Shaping a nanobody against a Bacillales CDI immunity protein

An isoleucine on a strand, with a glycine just before it and an aspartate and a proline just after, marks the middle of this site. It belongs to the target, a CDI immunity protein domain-containing protein from Bacillales, and the sequence used may be only one domain of it. The binder was a 120-residue nanobody. All structures and binding outcomes here were predicted by computation, and none was measured in an assay.

Target sequence: MSEEVFIIEEFSEKVELMRLYYKIIGDGKFMEAIENFKNKQGFGIDPVCCIFANEYQPGEEGYFGETGVNFSIQPPMAEVEENAIVDENVFFQYLTEAGEDYLTRRPQDRTRVEVSLKELKEILNLS

Starting nanobody: QVQLQESGGGLVQAGGSLRLSCAASGSLSSFDLVGWYRQAPGKEREQVAGIFSTGYTFYADSVKGRFTISRDNDTVYLQMNSLKPEDTAVYYCAASNGYRGYYGSSIQYWGQGTQVTVSS

Co-folded model of the target and the binder:
Amino acid sequence: MSEEVFIIEEFSEKVELMRLYYKIIGDGKFMEAIENFKNKQGFGIDPVCCIFANEYQPGEEGYFGETGVNFSIQPPMAEVEENAIVDENVFFQYLTEAGEDYLTRRPQDRTRVEVSLKELKEILNLS
Amino acid sequence: QVQLQESGGGLVQAGGSLRLSCAASGSLSSFDLVGWYRQAPGKEREQVAGIFSTGYTFYADSVKGRFTISRDNDTVYLQMNSLKPEDTAVYYCAASNGYRGYYGSSIQYWGQGTQVTVSS
Repeated sequence: MSEEVFIIEEFSEKVELMRLYYKIIGDGKFMEAIENFKNKQGFGIDPVCCIFANEYQPGEEGYFGETGVNFSIQPPMAEVEENAIVDENVFFQYLTEAGEDYLTRRPQDRTRVEVSLKELKEILNLS
Repeated sequence: QVQLQESGGGLVQAGGSLRLSCAASGSLSSFDLVGWYRQAPGKEREQVAGIFSTGYTFYADSVKGRFTISRDNDTVYLQMNSLKPEDTAVYYCAASNGYRGYYGSSIQYWGQGTQVTVSS
């Protein structure tokens, strides 16, 4: 782990990191990621991860609070560890965007994606 | 299990080039990330490049612009150009799968390493 950690403050930069995450995990892992998210479990590929707040205990390295989702990128892929912490509403908004992008390439999965996202929305208690 | 084998190391003069190859006993296409690491005498092992199964690549700043990672089905390559004496190290191939949840499911496999020596 890098000695230096950076918390992204600009919303547009958070969006860029979230979009990069979905690009890196790719279409082959997209549905698996959603299934992990439905269990409030993170998913990623070592230097680029999505992690829910409930996966940490207070005082643990990486803890970022009681709620939210952290999209992180580690060195050397980034110069220093970067973290994009968003609330679950923002997380779901950009997951939905990634889902629509996925469906442009895999339209046959529309029902499966829509059902999984609806279930996730309920699990996250989003209005 | 999966065994990784590096090749292509050797002695080269500064400014020269080498191409390293990493092959697996199984298929490298089953891994989410394949990367190259290096360790110089008395230093910590460091990652110099990686390639995701999606084709996305990244590089350490110290090699950016000089090294290029690439892959075909079962082989990952590291093209090393404009070599410097500071690039002298044992180079290792490593392959890993994704992280899932808080416990992580990342499994990493390492090659035995190949020596690269850059003389001035």

Residues are numbered sequentially along each chain, without an antibody numbering scheme. The central isoleucine is the target's I45. In the starting model, the binder's CDR2 residues F52, Y56 and F58 covered a hydrophobic surface made of the target's L20, I24, I45, P47, P76 and M77. In CDR3, Y99 and G101 made backbone hydrogen bonds with the target's G44 and G42. Each round applied substitutions to the best design so far, the parent.

The first round tried D32Q+R100K, which made the nanobody a poorer predicted binder than the parent. In the binder, D32 of CDR1 had formed a salt bridge with the target's K29, and R100 of CDR3 another with the target's E32. Glutamine still lay against K29 and I45 but had no charge to offer, while lysine left E32 and settled against N36. Losing both ion pairs probably explains the decline, though their shares could not be separated.

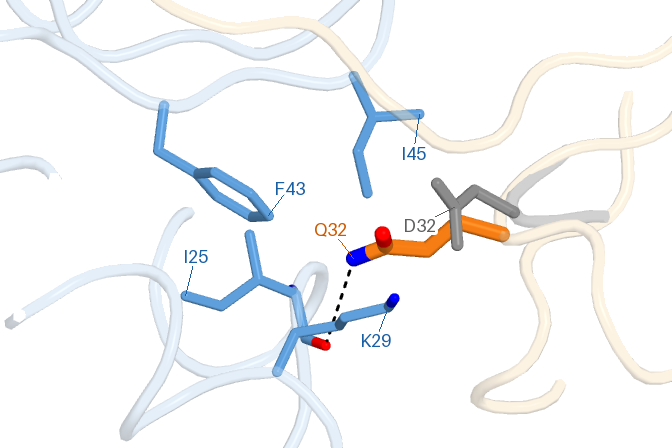
D32Q beside the target's K29, F43 and I45, with the old side chain in gray, the new one in orange and target residues in blue. Dashes in these pictures mark polar contacts in a single prediction; only those that persist from model to model count as bonds in the text.

F52V came next and underperformed the parent in the prediction. The binder's phenylalanine had spanned the target's I24, I45, P47 and M77, whereas valine reached only I45. Being hydrophobic was evidently not enough at this CDR2 position, where the side chain seemed to need the reach to tie the patch together.

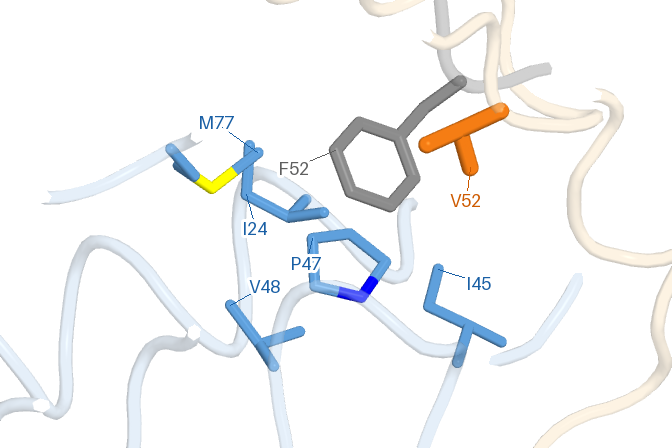
F52V among the target's I24, I45, P47 and M77.

With G98A+Y103R, both in CDR3, predicted affinity improved. The binder's G98 had only grazed the target's G44 and I45, and the added methyl group rested on F43 and I45. Y103 had made no lasting contact, but arginine formed a hydrogen bond to the backbone of the target's E55 and a salt bridge with E60. Either the extra packing or the positive charge at this acidic edge could have been responsible. Both substitutions were carried forward in the new parent.

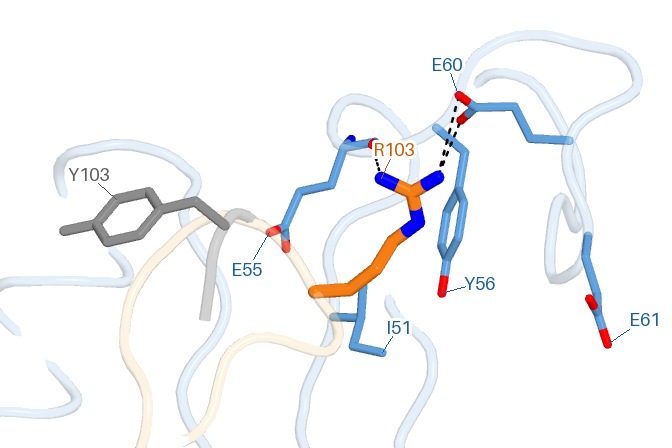
Y103R near the target's E55, Y56 and E60, with the old binder superposed on the new pose.

Round four combined F52V+A98P, and modelled engagement with the target fell sharply. Valine touched the target's I24 and I45 but again missed P47 and M77. Proline gave up the alanine's contacts with F43 and I45, and its ring may also have constrained the backbone just ahead of the binder's Y99. Since F52V had already been costly alone, the proline could not be assigned the whole loss.

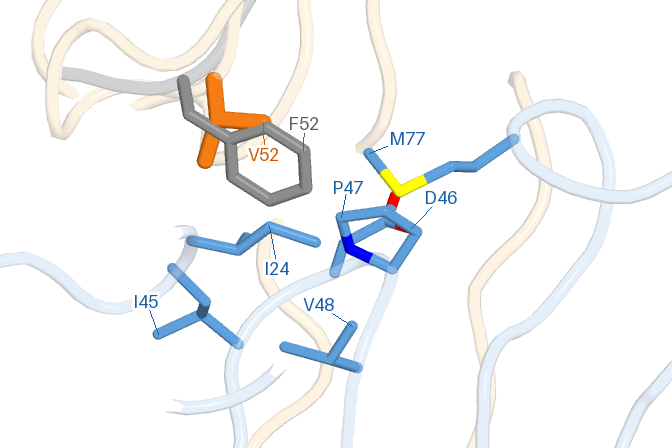
F52V shown with the target's I24, I45, D46, P47 and M77.

The F58V variant was predicted to be a far weaker binder than the parent. The binder's F58 had lain across the target's P47, P76 and M77, and with valine there the complex could no longer be modelled with confidence. That left no new contacts to interpret. Aromatic faces stack well on proline rings, however, and a short, branched side chain is unlikely to cover the same surface.

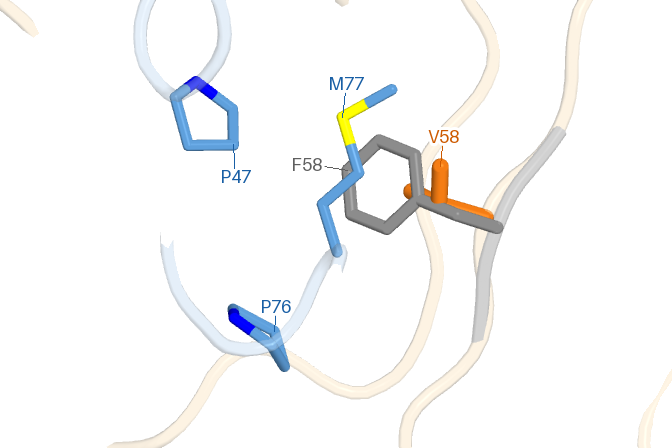
F58V with the target's P47, P76 and M77.

Relative to the parent, T54D+A98V+R103M also made a much poorer predicted binder, with no reliable placement on the target. In the parent, T54 had hydrogen bonded to the backbone of the target's I24, A98 had rested on F43 and I45, and R103 had engaged E55 and E60. An aspartate beside a hydrophobic patch, extra bulk at 98 and the loss of a positive charge were all plausible liabilities, but this round could not distinguish them.

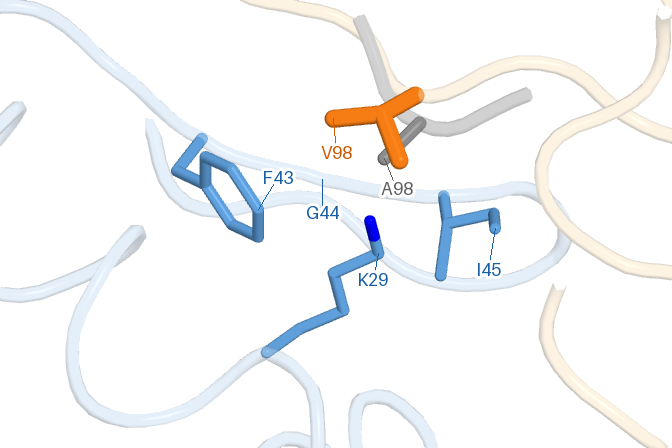
A98V next to the target's F43, G44 and I45.

F58Y, in round seven, roughly matched the parent in predicted binding. Tyrosine covered the target's P47, P76 and M77 just as phenylalanine had, and its hydroxyl found no evident partner. Set beside the valine result, this suggested that the aromatic ring was what mattered. The parent kept F58.

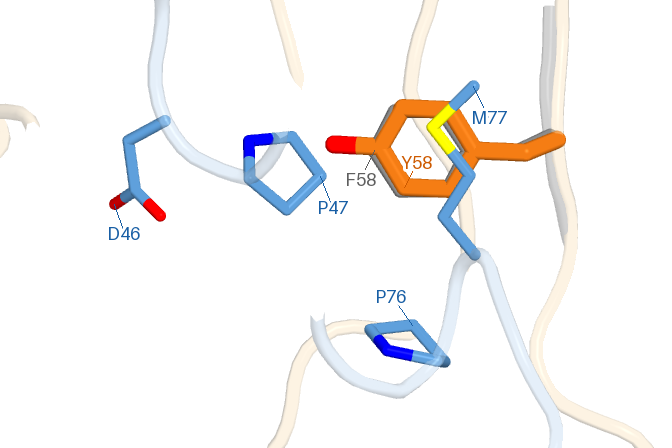
F58Y against the target's P47, P76 and M77.

Predicted affinity was likewise little altered by Y102P+R103Q+S106N. The binder's Y102, which in this parent only brushed the target's E55 and E60, became a proline resting on E55. Glutamine lost the arginine's bonds to E55 and E60, and asparagine came lightly against the target's D46, where serine had no steady contact. Perhaps small gains offset a loss, or perhaps the R103 contacts were worth less than they appeared. None of these substitutions was kept.

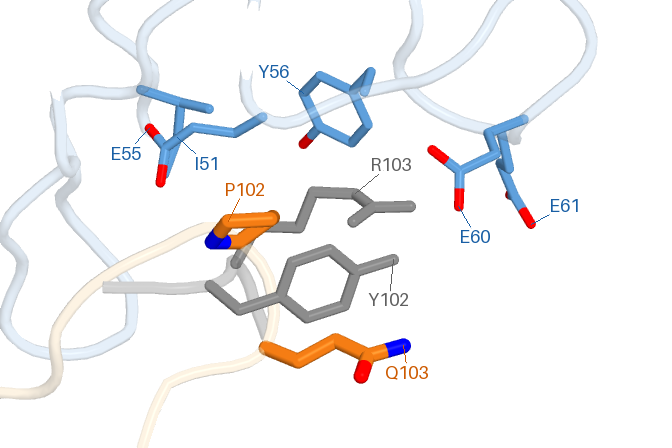
Y102P+R103Q near the target's E55, Y56 and E60.

With G101R, the computed engagement weakened. The binder's glycine had made a backbone hydrogen bond with the target's G42. Arginine lost that bond and only skimmed G42 and E55, and the neighbouring R100 lost its salt bridge to the target's E32. Glycine allows backbone angles and close approaches that other residues do not, so a side chain here probably disturbed the fit of the loop.

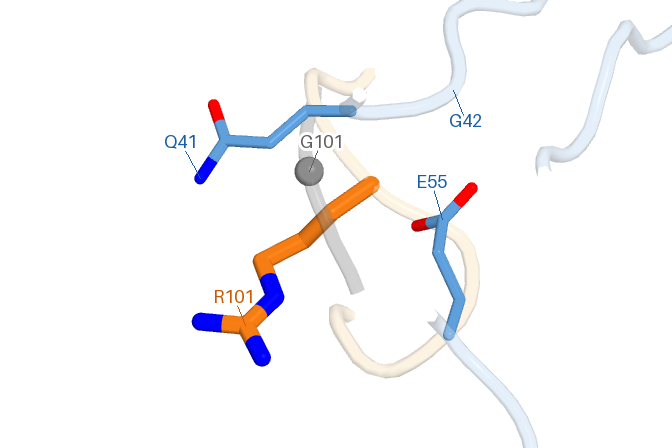
G101R beside the target's Q41, G42 and E55.

Round ten, F52I+Y99L+R103N, gave a much weaker predicted binder than the parent. Isoleucine at 52 reached only the target's I45, much as valine had. Leucine at 99 preserved the backbone bond to the target's G44 but lost the tyrosine's packing on G44 and C49. Asparagine at 103 exchanged the bonds to E55 and E60 for contact with the target's Y56. The shrunken contact at 52 was a likely contributor, although all three positions gave something up.

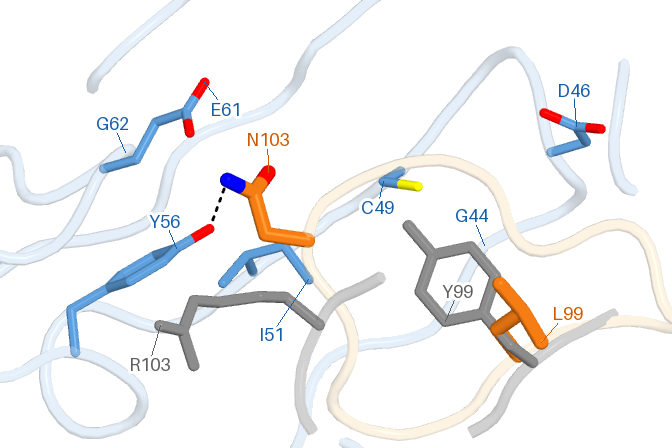
Y99L+R103N with the target's G44, D46, C49 and Y56.

Y102R alone made the nanobody a better predicted binder than the parent. Where tyrosine had hardly touched the target, arginine lay along the target's E55 and Y56, made hydrogen bonds with E55 involving the backbone of each partner, and formed a salt bridge with E60. The binder's R103 gave up E60 and instead paired with the target's D46 and contacted Q74, while Y99 gained contact with I45. The benefit may therefore have come partly from a rearrangement that gave each arginine its own acidic partner. This design became the parent.

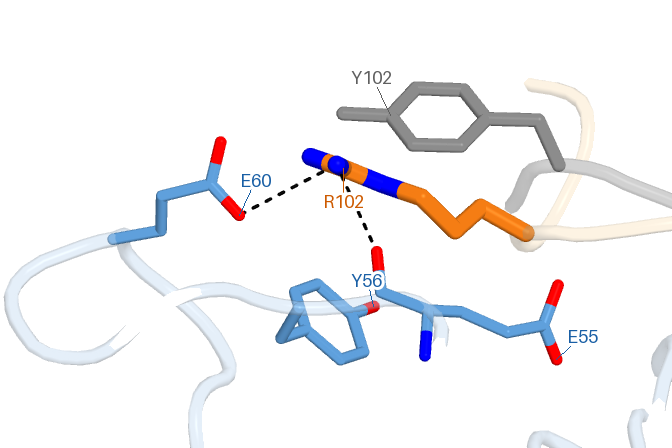
Y102R with the target's E55, Y56 and E60.

F58L+Y99H+R102H fell far short of that parent in the prediction. Leucine held the target's P47 and M77 but not P76. Histidine at 99 kept the G44 backbone bond and added a hydrogen bond to D46, while losing I45. Histidine at 102, shorter than arginine and mostly neutral, still touched the target's E55 and Y56 but made neither the hydrogen bonds nor the salt bridge. The binder's F52 also lost M77, T54 lost I24 and R103 lost D46, suggesting that both loops had loosened.

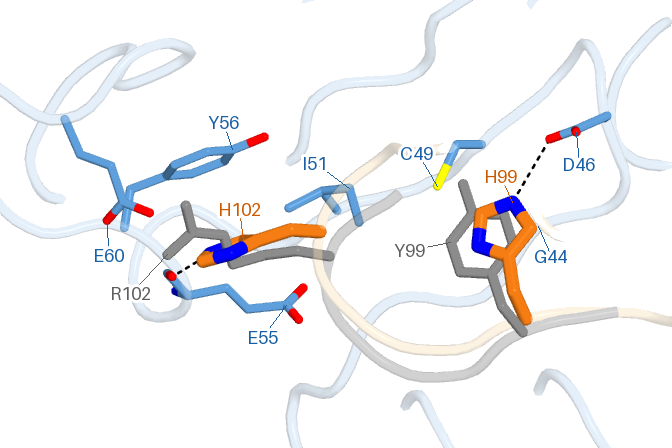
Y99H+R102H with the target's G44, D46, C49, E55, Y56 and E60.

Predicted affinity declined with Y56L+R100L+R103H. The binder's Y56 had covered the target's L20, I24 and M77, whereas leucine touched K23 and I24, and the nearby T54 lost its hydrogen bond. Leucine at 100 lay against the target's N36 and F43 but could not pair with E32. Histidine at 103 retained none of the arginine's contacts with D46, C49 and Q74. Lost packing and lost ion pairs could each have contributed.

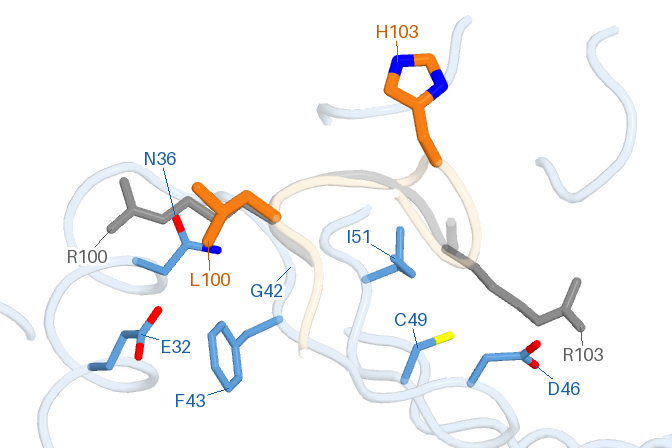
R100L+R103H with the target's E32, N36, F43, D46 and C49.

For F58K, in round fourteen, modelled engagement dropped steeply, and no trustworthy arrangement of the complex emerged. Lysine put a flexible, charged chain where a flat ring had covered the target's P47, P76 and M77. That would be expected to sacrifice packing and to bring a charge onto a nonpolar surface, in keeping with the apparent need for an aromatic residue here.

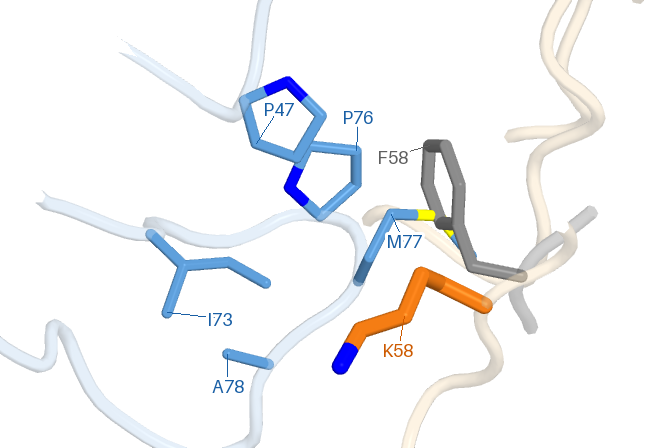
F58K near the target's P47, P76 and M77.

The D32E+T54M+Y99S variant was a weaker predicted binder than the parent. Glutamate kept the binder's negative charge at 32 and still touched the target's K29 and I45, yet the salt bridge disappeared, perhaps because the longer chain misplaced the carboxylate. Methionine traded the threonine's hydrogen bond for packing on the target's K23 and I24. Serine kept the backbone bond to G44 and added another hydrogen bond there, but lost the ring's packing on G44, I45, D46 and C49. The new contacts apparently did not compensate for the old.

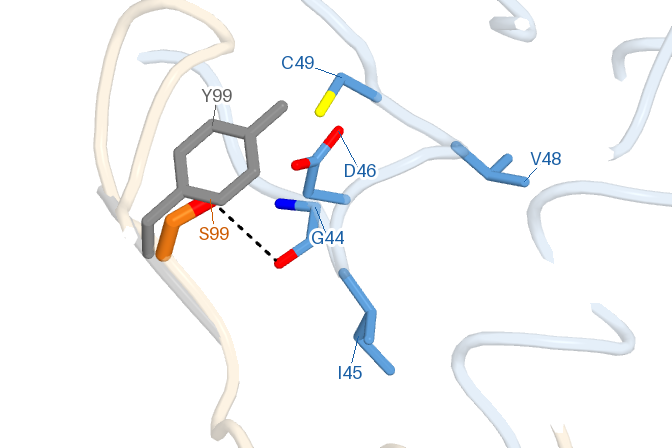
Y99S with the target's G44, I45, D46 and C49.

Relative to the parent, T54V+Y99F+I107D made a better predicted binder. Valine, close to threonine in shape, replaced the hydrogen bond to the target's I24 with nonpolar packing on it. Phenylalanine preserved the tyrosine's backbone bond and packing, so the hydroxyl seemed dispensable. Position 107 had no steady target contact before or after, and the binder's R100 gained contact with the target's F43. These modest differences did not clearly explain the gain or single out a substitution. All three passed into the new parent.

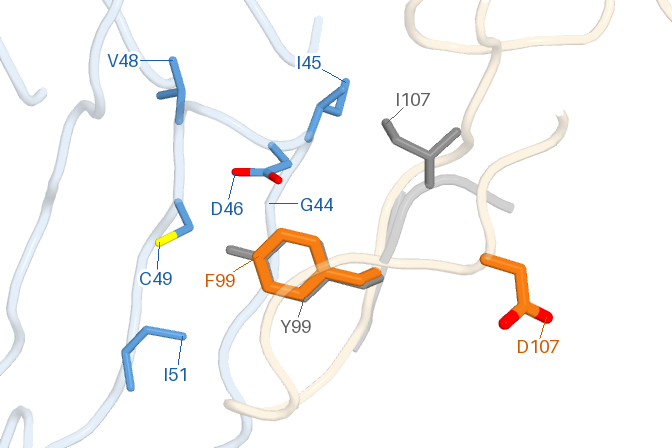
Y99F+I107D with the target's G44, I45, D46 and C49.

F52W was predicted to underperform this parent by a wide margin. Tryptophan retained the contacts with the target's I24, I45, P47 and M77 and even added a hydrogen bond to the backbone of D46. Its neighbours lost ground, however: the binder's V54 came off I24, and the binder's Y56 left L20 and M77 while picking up K23. The larger ring probably displaced the rest of CDR2. With valine too small and tryptophan apparently too large, phenylalanine looked the closest fit.

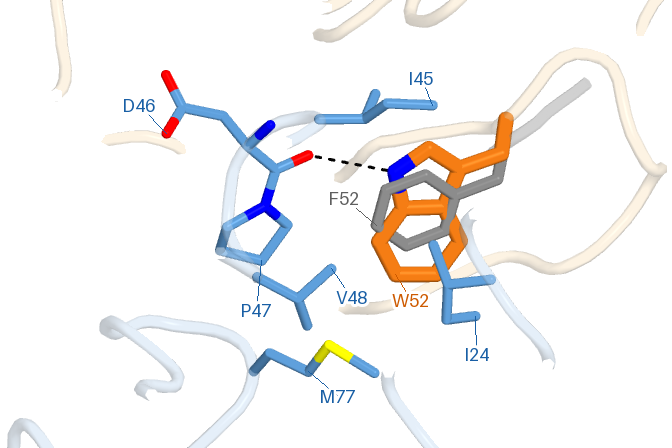
F52W among the target's I24, I45, D46, P47 and M77.

The best design was therefore the one from round sixteen, carrying T54V+G98A+Y99F+Y102R+Y103R+I107D. It was predicted to bind far better than the starting nanobody, with a confidently modelled interface.

Final nanobody: QVQLQESGGGLVQAGGSLRLSCAASGSLSSFDLVGWYRQAPGKEREQVAGIFSVGYTFYADSVKGRFTISRDNDTVYLQMNSLKPEDTAVYYCAASNAFRGRRGSSDQYWGQGTQVTVSS

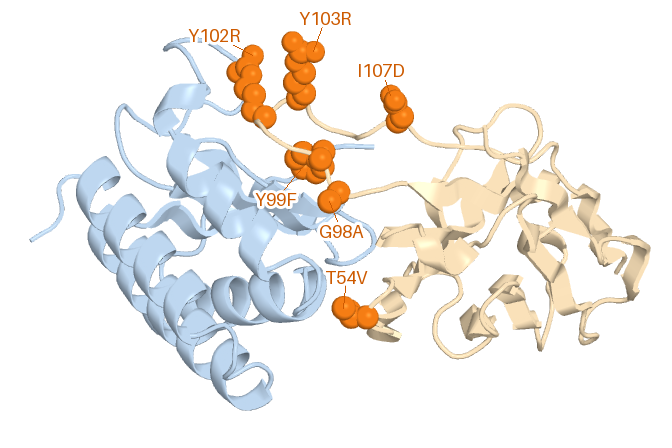
The final complex, with the target in pale blue, the binder in pale orange and side chains that differ from the start as orange spheres.

For this target, the predictions favor a closely fitted aromatic CDR2: phenylalanine at binder position 52 over the target's I24, I45, P47 and M77, and phenylalanine or tyrosine at 58 over P47, P76 and M77. In CDR3 they favor glycine at 101 against the target's G42 and arginine at 102 against E55 and E60. Those preferences rest on single substitutions. Combined substitutions give softer support to the binder's V54 and Y56 on the hydrophobic patch, a small alanine at 98 by F43, and phenylalanine or tyrosine at 99 along G44. The same holds for the binder's D32 and R100, paired with the target's K29 and E32. Arginine at 103 is less certain, since its partners shifted and it was not a clear part of the final interface. The predictions argue against shrinking or enlarging 52, putting a small or charged residue at 58, adding a bulky side chain at 101, and gaining a hydrogen bond at the expense of the surrounding packing.